The chemical problem at this site was how to cover a surface made largely of β-strands, where nonpolar side chains lie among polar backbone groups and beside loops carrying acidic residues. The target was a DUF4377 domain-containing protein from Alistipes indistinctus, and the binder was a helical minibinder of 94 residues. All complexes were modelled and all binding outcomes predicted from them, with nothing measured.

Target sequence: MNPRKLILIFGAIILFCSCKKDENDKVIFYTVASEKVYRYGAFGEVPYYVVKEKNDNDWKVLRNDIQGFFDYERGYEYRVAVAKIHVKEPMQDASPIEYHLLYIISKTLKDSENLPPIRWENP

Starting binder: QEEEEEEAVEELIEFLKKLKGKSTNVEDILKLVEARRAIEKGEEPAEAVAELPSDKIKPAARFMTLFQKLKKEKDKKKRKKLLKKLKKAAKKLA

The predicted pose of the binder on its target:
Amino acid sequence: MNPRKLILIFGAIILFCSCKKDENDKVIFYTVASEKVYRYGAFGEVPYYVVKEKNDNDWKVLRNDIQGFFDYERGYEYRVAVAKIHVKEPMQDASPIEYHLLYIISKTLKDSENLPPIRWENP
Amino acid sequence: QEEEEEEAVEELIEFLKKLKGKSTNVEDILKLVEARRAIEKGEEPAEAVAELPSDKIKPAARFMTLFQKLKKEKDKKKRKKLLKKLKKAAKKLA
């Protein structure tokens, strides 16, 4: 009994390590909220995009920047096509994932509702 | 200023059009560029970009980020440099 449980645990670990390189790049369609949220990062307060996918009911804070979204304006809700790509040789402590704006589908003057807190108080 | 920025974009588009007959990668990139420009003009983008093969997503993403830098760049010298970079990237895709 216990040796089989140990084999399954080791097997799962091996499979998890082997699957690192099987992640696929993909295009994601996001709704982007009309406001960014601010959270504390390593170098002070950092703005983050707030997004949701087509079937999501809840907003989520996107931990990475959306590169190329230079014309984002507060007060507009966007629908966008975003590429999520995996960087094979990231810097030592950098995320291996990048998000890139491909194009904007729509830009609507609208205040997004039910957003996460705009600023999160530090503990 | 706006006319010079648009000239650089038009030059890029003409360069992509010359390459597109040699590569479906370049054809896909041209569709992305045209979709972005349609939105900027308040037009409906052509239905062009719903599906990219997984091996094309990374070069397309990097190309579009450079293109969007070109669009916002006000300095003539830096814009020229970005245009050259974009042409080089397109040739690699061809």

In the starting model, binder helix 2 lay against target residues Leu102 to Ile105, and its Arg36 formed a salt bridge with target Asp71. Binder helix 3 ran from the target's Asp25, past its Ile85 and His100, to its Phe70. This design was the first running best.

The R62N and M64Q double mutant was predicted to be strongly affinity-reducing. Both swaps were in helix 3. Binder Arg62 had grazed target Ile85, Val87 and His100, whereas Asn62 grazed only His100. Binder Gln64 kept methionine's contact with target Leu102 and added a hydrogen bond to its backbone. Elsewhere, binder Val49 reached target Phe29, but the binder's Leu32, Ile57 and Lys58 lost the target's Leu102, Val27 and Asp25, respectively. The blame could not be divided between the swaps, and both were dropped.

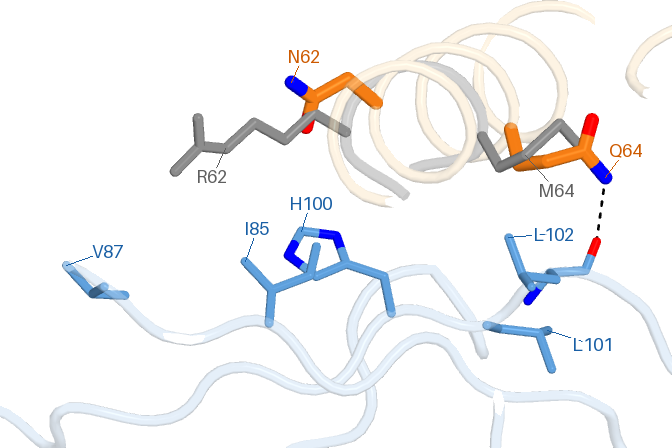
R62N and M64Q, with old side chains in gray, new ones in orange, and target residues including Ile85, His100 and Leu102 in blue. The close-ups each come from a single predicted structure, whose polar contacts are dashed; the description keeps to bonds found in a majority of the models.

For A61N, predicted binding worsened greatly. Binder Ala61, in helix 3, had rested against target His100, and the mutant could not be placed on the target with confidence. A larger, polar side chain may not have fitted where the helix approached the strand. Alanine stayed.

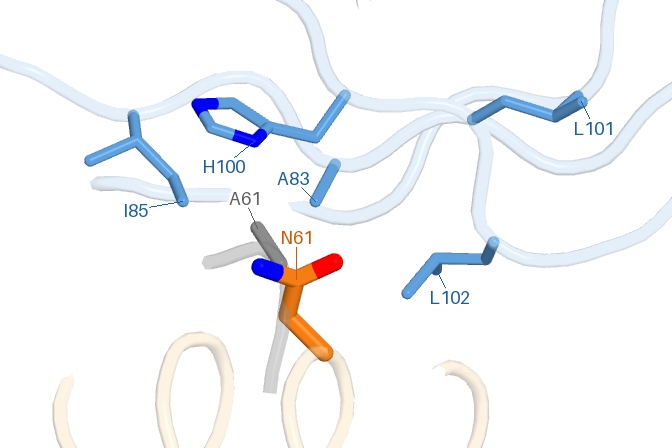
A61N with target Ala83, Ile85, His100, Leu101 and Leu102.

With the running best as the baseline, R62V sharply lowered computed affinity. Binder Val62 kept none of arginine's light contacts. Binder Ser54 met target Asn24, but binder Leu32 left target Leu102 and Tyr103, and the salt bridge from binder Lys58 to target Asp25 broke. Similar losses had accompanied Asn62, suggesting that the long, helix-friendly arginine helped seat the binder despite touching little itself. Arginine was retained.

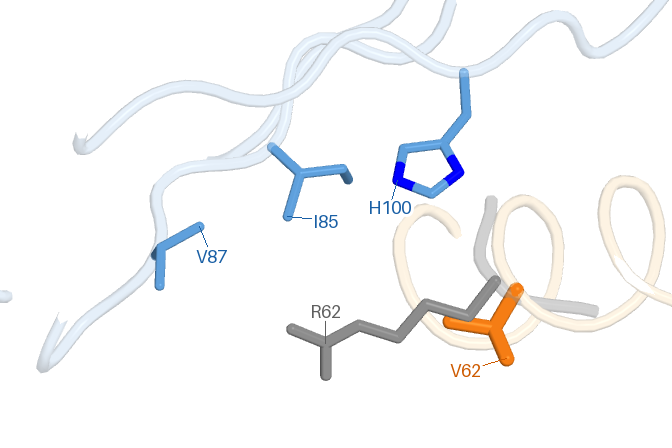
R62V with target Ile85, Val87 and His100.

K41R with K72N was worth a look, because the pair improved modelled binding. Binder position 41, in helix 2, had no persistent target contact with either side chain. In helix 3, binder Asn72 lay against target Phe70 as lysine had, while binder Gln68 lost target Leu101. These contacts did not explain the gain, and neither swap could be credited alone. Both entered the running best.

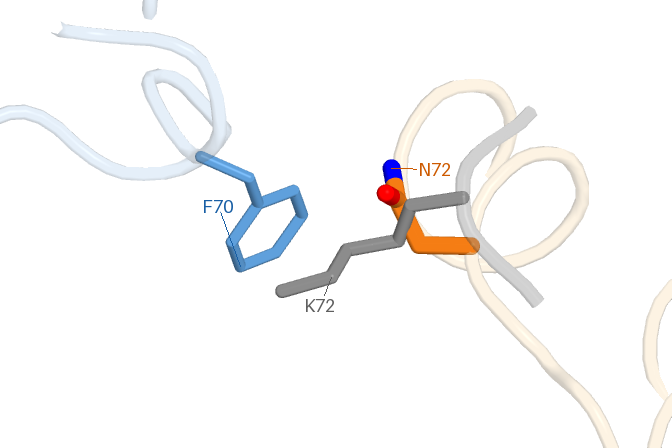
K72N with target Phe70.

Next came I57Y with A61M. Predicted verdict: a large loss. In helix 3, binder Ile57 had nestled against target Asp25, Lys26 and Val27, while binder Ala61 met target His100 through both packing and a backbone hydrogen bond. The mutant had no reliable docked arrangement. Crowding by the larger side chains was plausible, though either could have been responsible, and neither was kept.

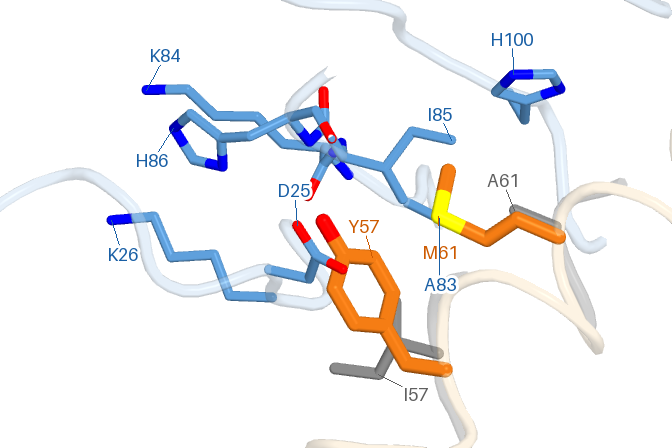
I57Y and A61M laid onto the earlier design's pose, with target residues including Asp25, Lys26, Ile85 and His100.

In this binder, I39F boosted predicted binding. Binder Ile39, in helix 2, had contacted only target Ile104 in the running best, whereas Phe39 also reached target Ser106 and Lys107. The binder's Arg36 and Pro45 gained packing against target Tyr103, and its Ala50 against target Phe29. The broad aromatic ring probably covered more of the strand and may have helped the neighbouring binder loop settle. This mutant became the running best.

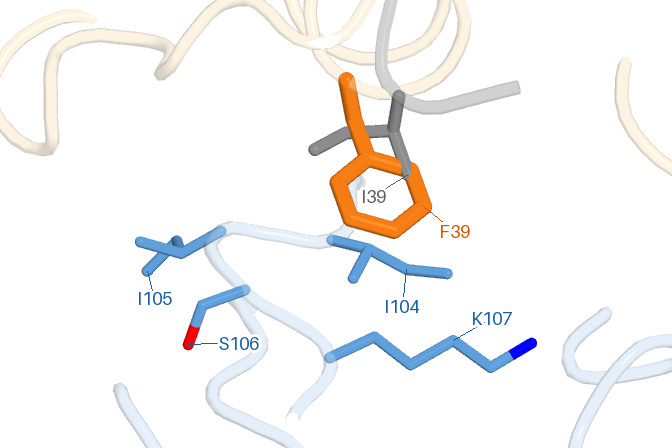
I39F with target Ile104, Ile105, Ser106 and Lys107.

The N72K mutant was about affinity-neutral in the modelled complex. The restored binder lysine lay against target Phe70 just as asparagine had, while binder Pro45 lost target Ile105. In this background either side chain seemed adequate, which cast doubt on K72N as the source of the earlier paired gain without proving a role for K41R. The running best kept Asn72.

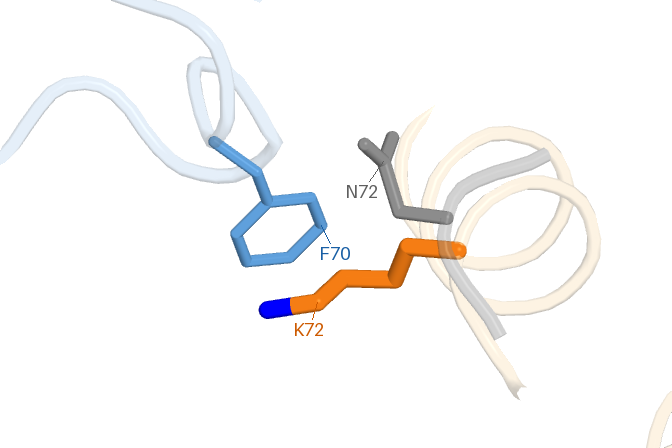
N72K with target Phe70.

With A60S, computed binding became far worse. Binder Ala60, in helix 3, had only brushed target Leu102. The serine brushed target Val27 instead, and the whole binder shifted. Its Arg36 gave up target Asp71 and Tyr103 for hydrogen bonds to the backbone of target Leu101 and Leu102, and its Leu32 lost target Leu102. A hydroxyl may have been poorly suited to these nonpolar surroundings, or serine may have weakened the helix. The swap was discarded.

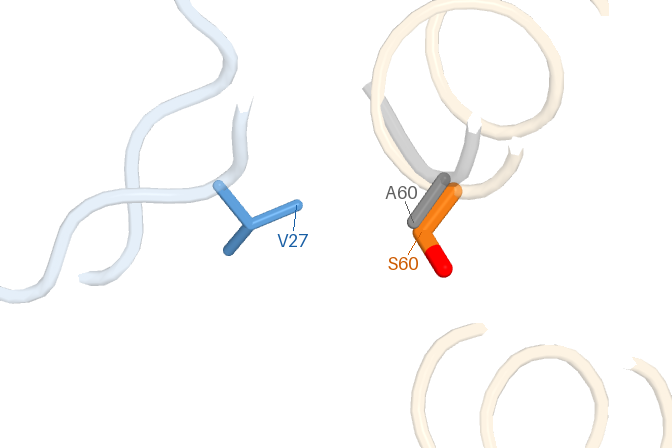
A60S with target Val27, the old binder laid onto the new pose.

Relative to the running best, L83V kept predicted affinity near baseline. Binder position 83 sat in helix 4, where neither side chain engaged the target consistently. Binder Arg36 lost its packing against target Tyr103 at no evident cost. A conservative swap away from the interface appeared tolerable, but it was not carried forward.

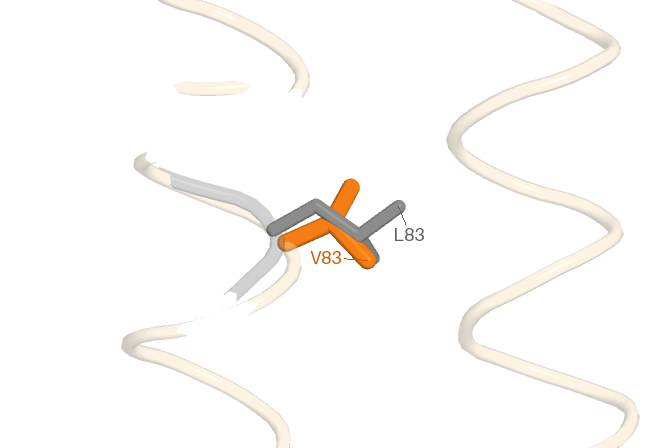
L83V, with no target residue near enough to be drawn.

R36Q merited a look, as it improved predicted binding. In helix 2, binder Gln36 surrendered arginine's salt bridge with target Asp71, stayed against target Tyr103, and hydrogen-bonded to the backbone of target Ile104. Binder Lys71 now paired with target Asp71. In the binder loop, Glu44 reached target Ile105, and Ala50 made a backbone hydrogen bond to target Tyr103. An amide can both donate and accept hydrogen bonds, which probably suited the exposed strand backbone, while the target's acid still had a partner. The swap joined the running best.

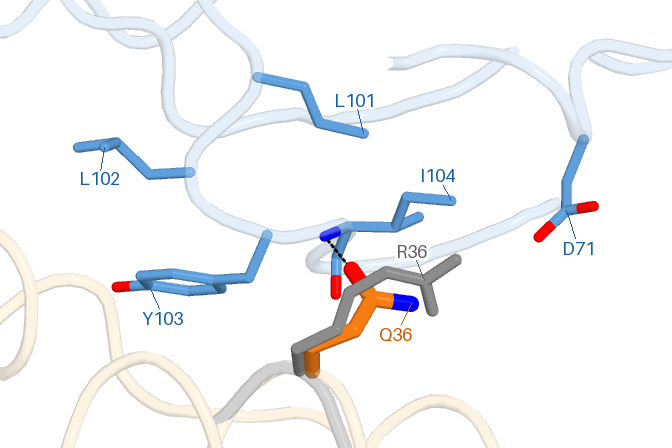
R36Q with target Asp71 and Leu101 through Ile104.

Next came K58M. Predicted verdict: neutral. Binder Met58, in helix 3, still lay against target Ile85 but lacked lysine's salt bridge to target Asp25 and its hydrogen bond to the backbone of target His86. Those polar contacts may have earned little more than the cost of removing water from them. Lysine remained.

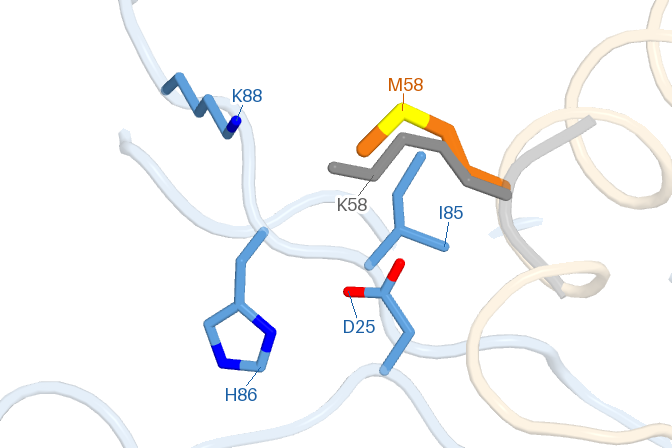
K58M with target Asp25, Ile85, His86 and Lys88.

In this binder, A50L did not appreciably alter modelled binding. Binder Ala50, in the loop, had touched target Phe29 and Tyr103 and hydrogen-bonded to the latter through its backbone. Leucine made no lasting target contact. The contacts did not explain why this loss was tolerated, and the running best was unchanged.

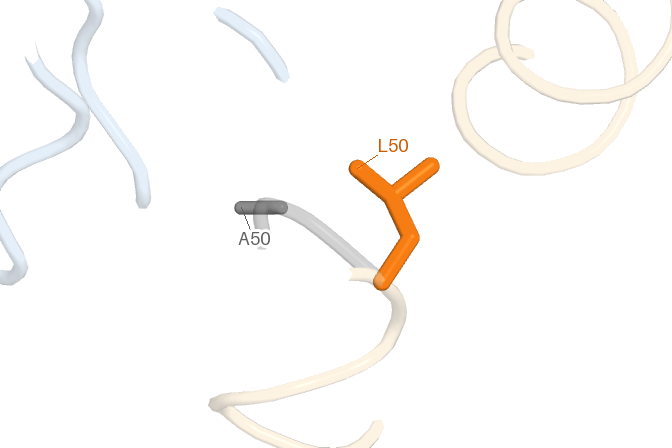
A50L, with the old binder laid onto the new pose and no target residue near enough to be drawn.

The A61L mutant was strongly affinity-reducing in the computed complex. Binder Leu61 still met target Ile85 and His100, but the backbone hydrogen bond to His100 disappeared. Binder Gln36 moved its hydrogen bond from target Ile104 to Leu102, binder Glu44 left target Ile105, and binder Glu47 lost its backbone hydrogen bond to target Tyr103. New contacts with target Asp25 and Val27 did not compensate. Extra bulk probably disturbed the seating of helix 3, a reading that also fitted the asparagine and methionine mutants at this position. Alanine again stayed.

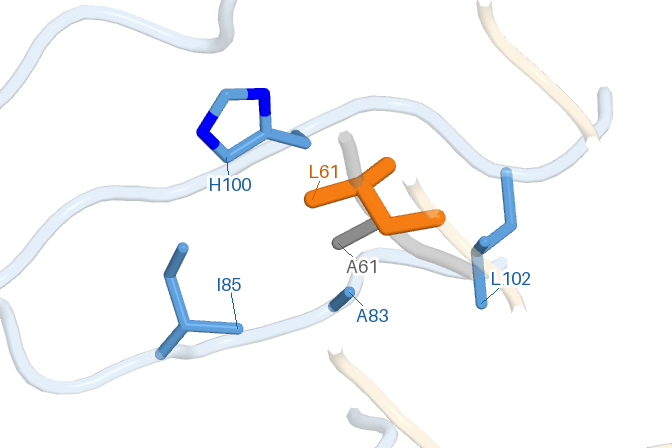
A61L with target Ala83, Ile85, His100 and Leu102.

For Q68E, predicted binding held. Binder Glu68, in helix 3, preserved glutamine's packing against target Gly68 and Phe70 but put a negative charge near target Asp71, whose salt bridge with binder Lys71 was lost. Water may have screened the repulsion, leaving packing as the more important contribution. The swap was not adopted.

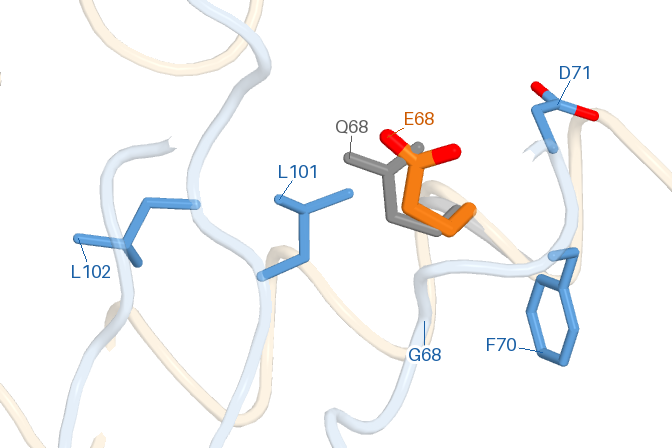
Q68E with target residues including Gly68, Phe70 and Asp71.

Against the running best, Q36T with S54E left computed affinity at about baseline. The shorter binder Thr36 only skimmed target Leu102 and Tyr103 and lacked the hydrogen bond to target Ile104. Binder Glu54, in helix 3, lightly touched target Asn24 and Asp25, where serine had made no regular contact. Binder Ala50 also lost target Phe29 and Tyr103. The contacts did not account for the level result, and compensation between the swaps could not be excluded. Neither was kept.

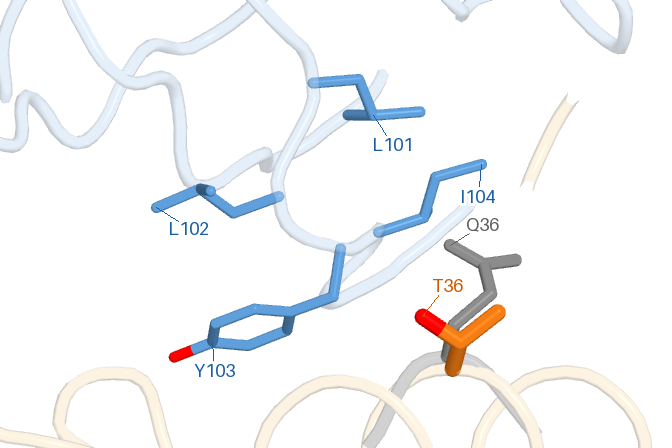
Q36T with target Leu101, Leu102, Tyr103 and Ile104.

F39W was worth a look, because it hardly moved predicted binding. Binder Trp39 kept phenylalanine's contacts with target Ile104 and Lys107 but not with Ser106. Either aromatic side chain apparently served this patch, with no benefit from the larger ring system. Phenylalanine was retained.

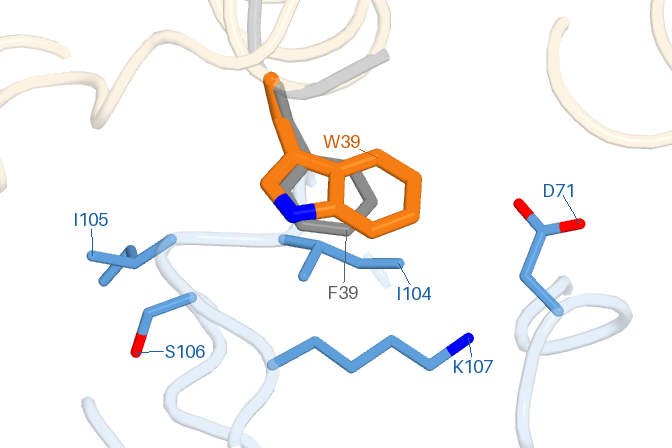
F39W with target Asp71 and Ile104 through Lys107.

Next came E44K. Predicted verdict: neutral. In the binder loop, Lys44 rested against target Ile105 as glutamate had. Since reversing the charge made little difference, the contact probably relied on the nonpolar stretch common to both side chains. Glutamate stayed.

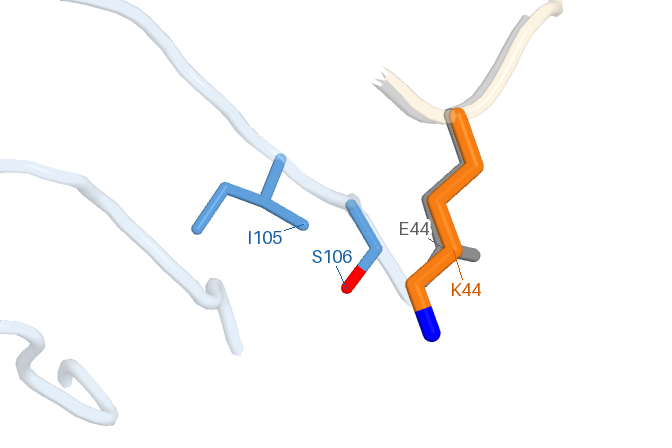
E44K with target Ile105 and Ser106.

The overall best design carried R36Q, I39F, K41R and K72N. It was predicted to bind far better than the starting binder, and its interface was modelled with confidence.

Final binder: QEEEEEEAVEELIEFLKKLKGKSTNVEDILKLVEAQRAFERGEEPAEAVAELPSDKIKPAARFMTLFQKLKNEKDKKKRKKLLKKLKKAAKKLA

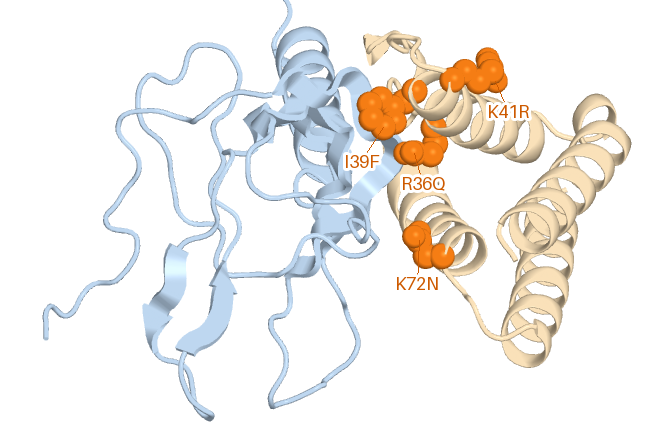
The whole final complex, with the target in pale blue, the binder in pale orange, and side chains that differ from the start as orange spheres.

The predictions favored a binder that covered the target strand from Leu102 to Lys107. Binder position 39 did best with an aromatic ring, and position 36 did better with neutral glutamine than with arginine, although threonine was tolerated in a double mutant. The binder's nonpolar Leu32 and Ala35 and its loop from Glu44 to Ala50 completed the cover around target Tyr103. On helix 3, the models favored keeping small alanines at binder positions 60 and 61 and arginine at 62. Binder Ile57 and Met64 supplied nonpolar packing and looked safest unchanged, though each was only replaced alongside another swap.

Binder positions 44, 58, 68 and 72 accepted changes of charge in mutants that preserved their packing, and salt bridges to target Asp25 or Asp71 could be lost without a clear predicted penalty. The changes to avoid, according to the predictions, were added bulk at binder position 61, a hydroxyl at 60 and a shorter replacement for arginine at 62, all of which came with disruption well beyond the swapped residue.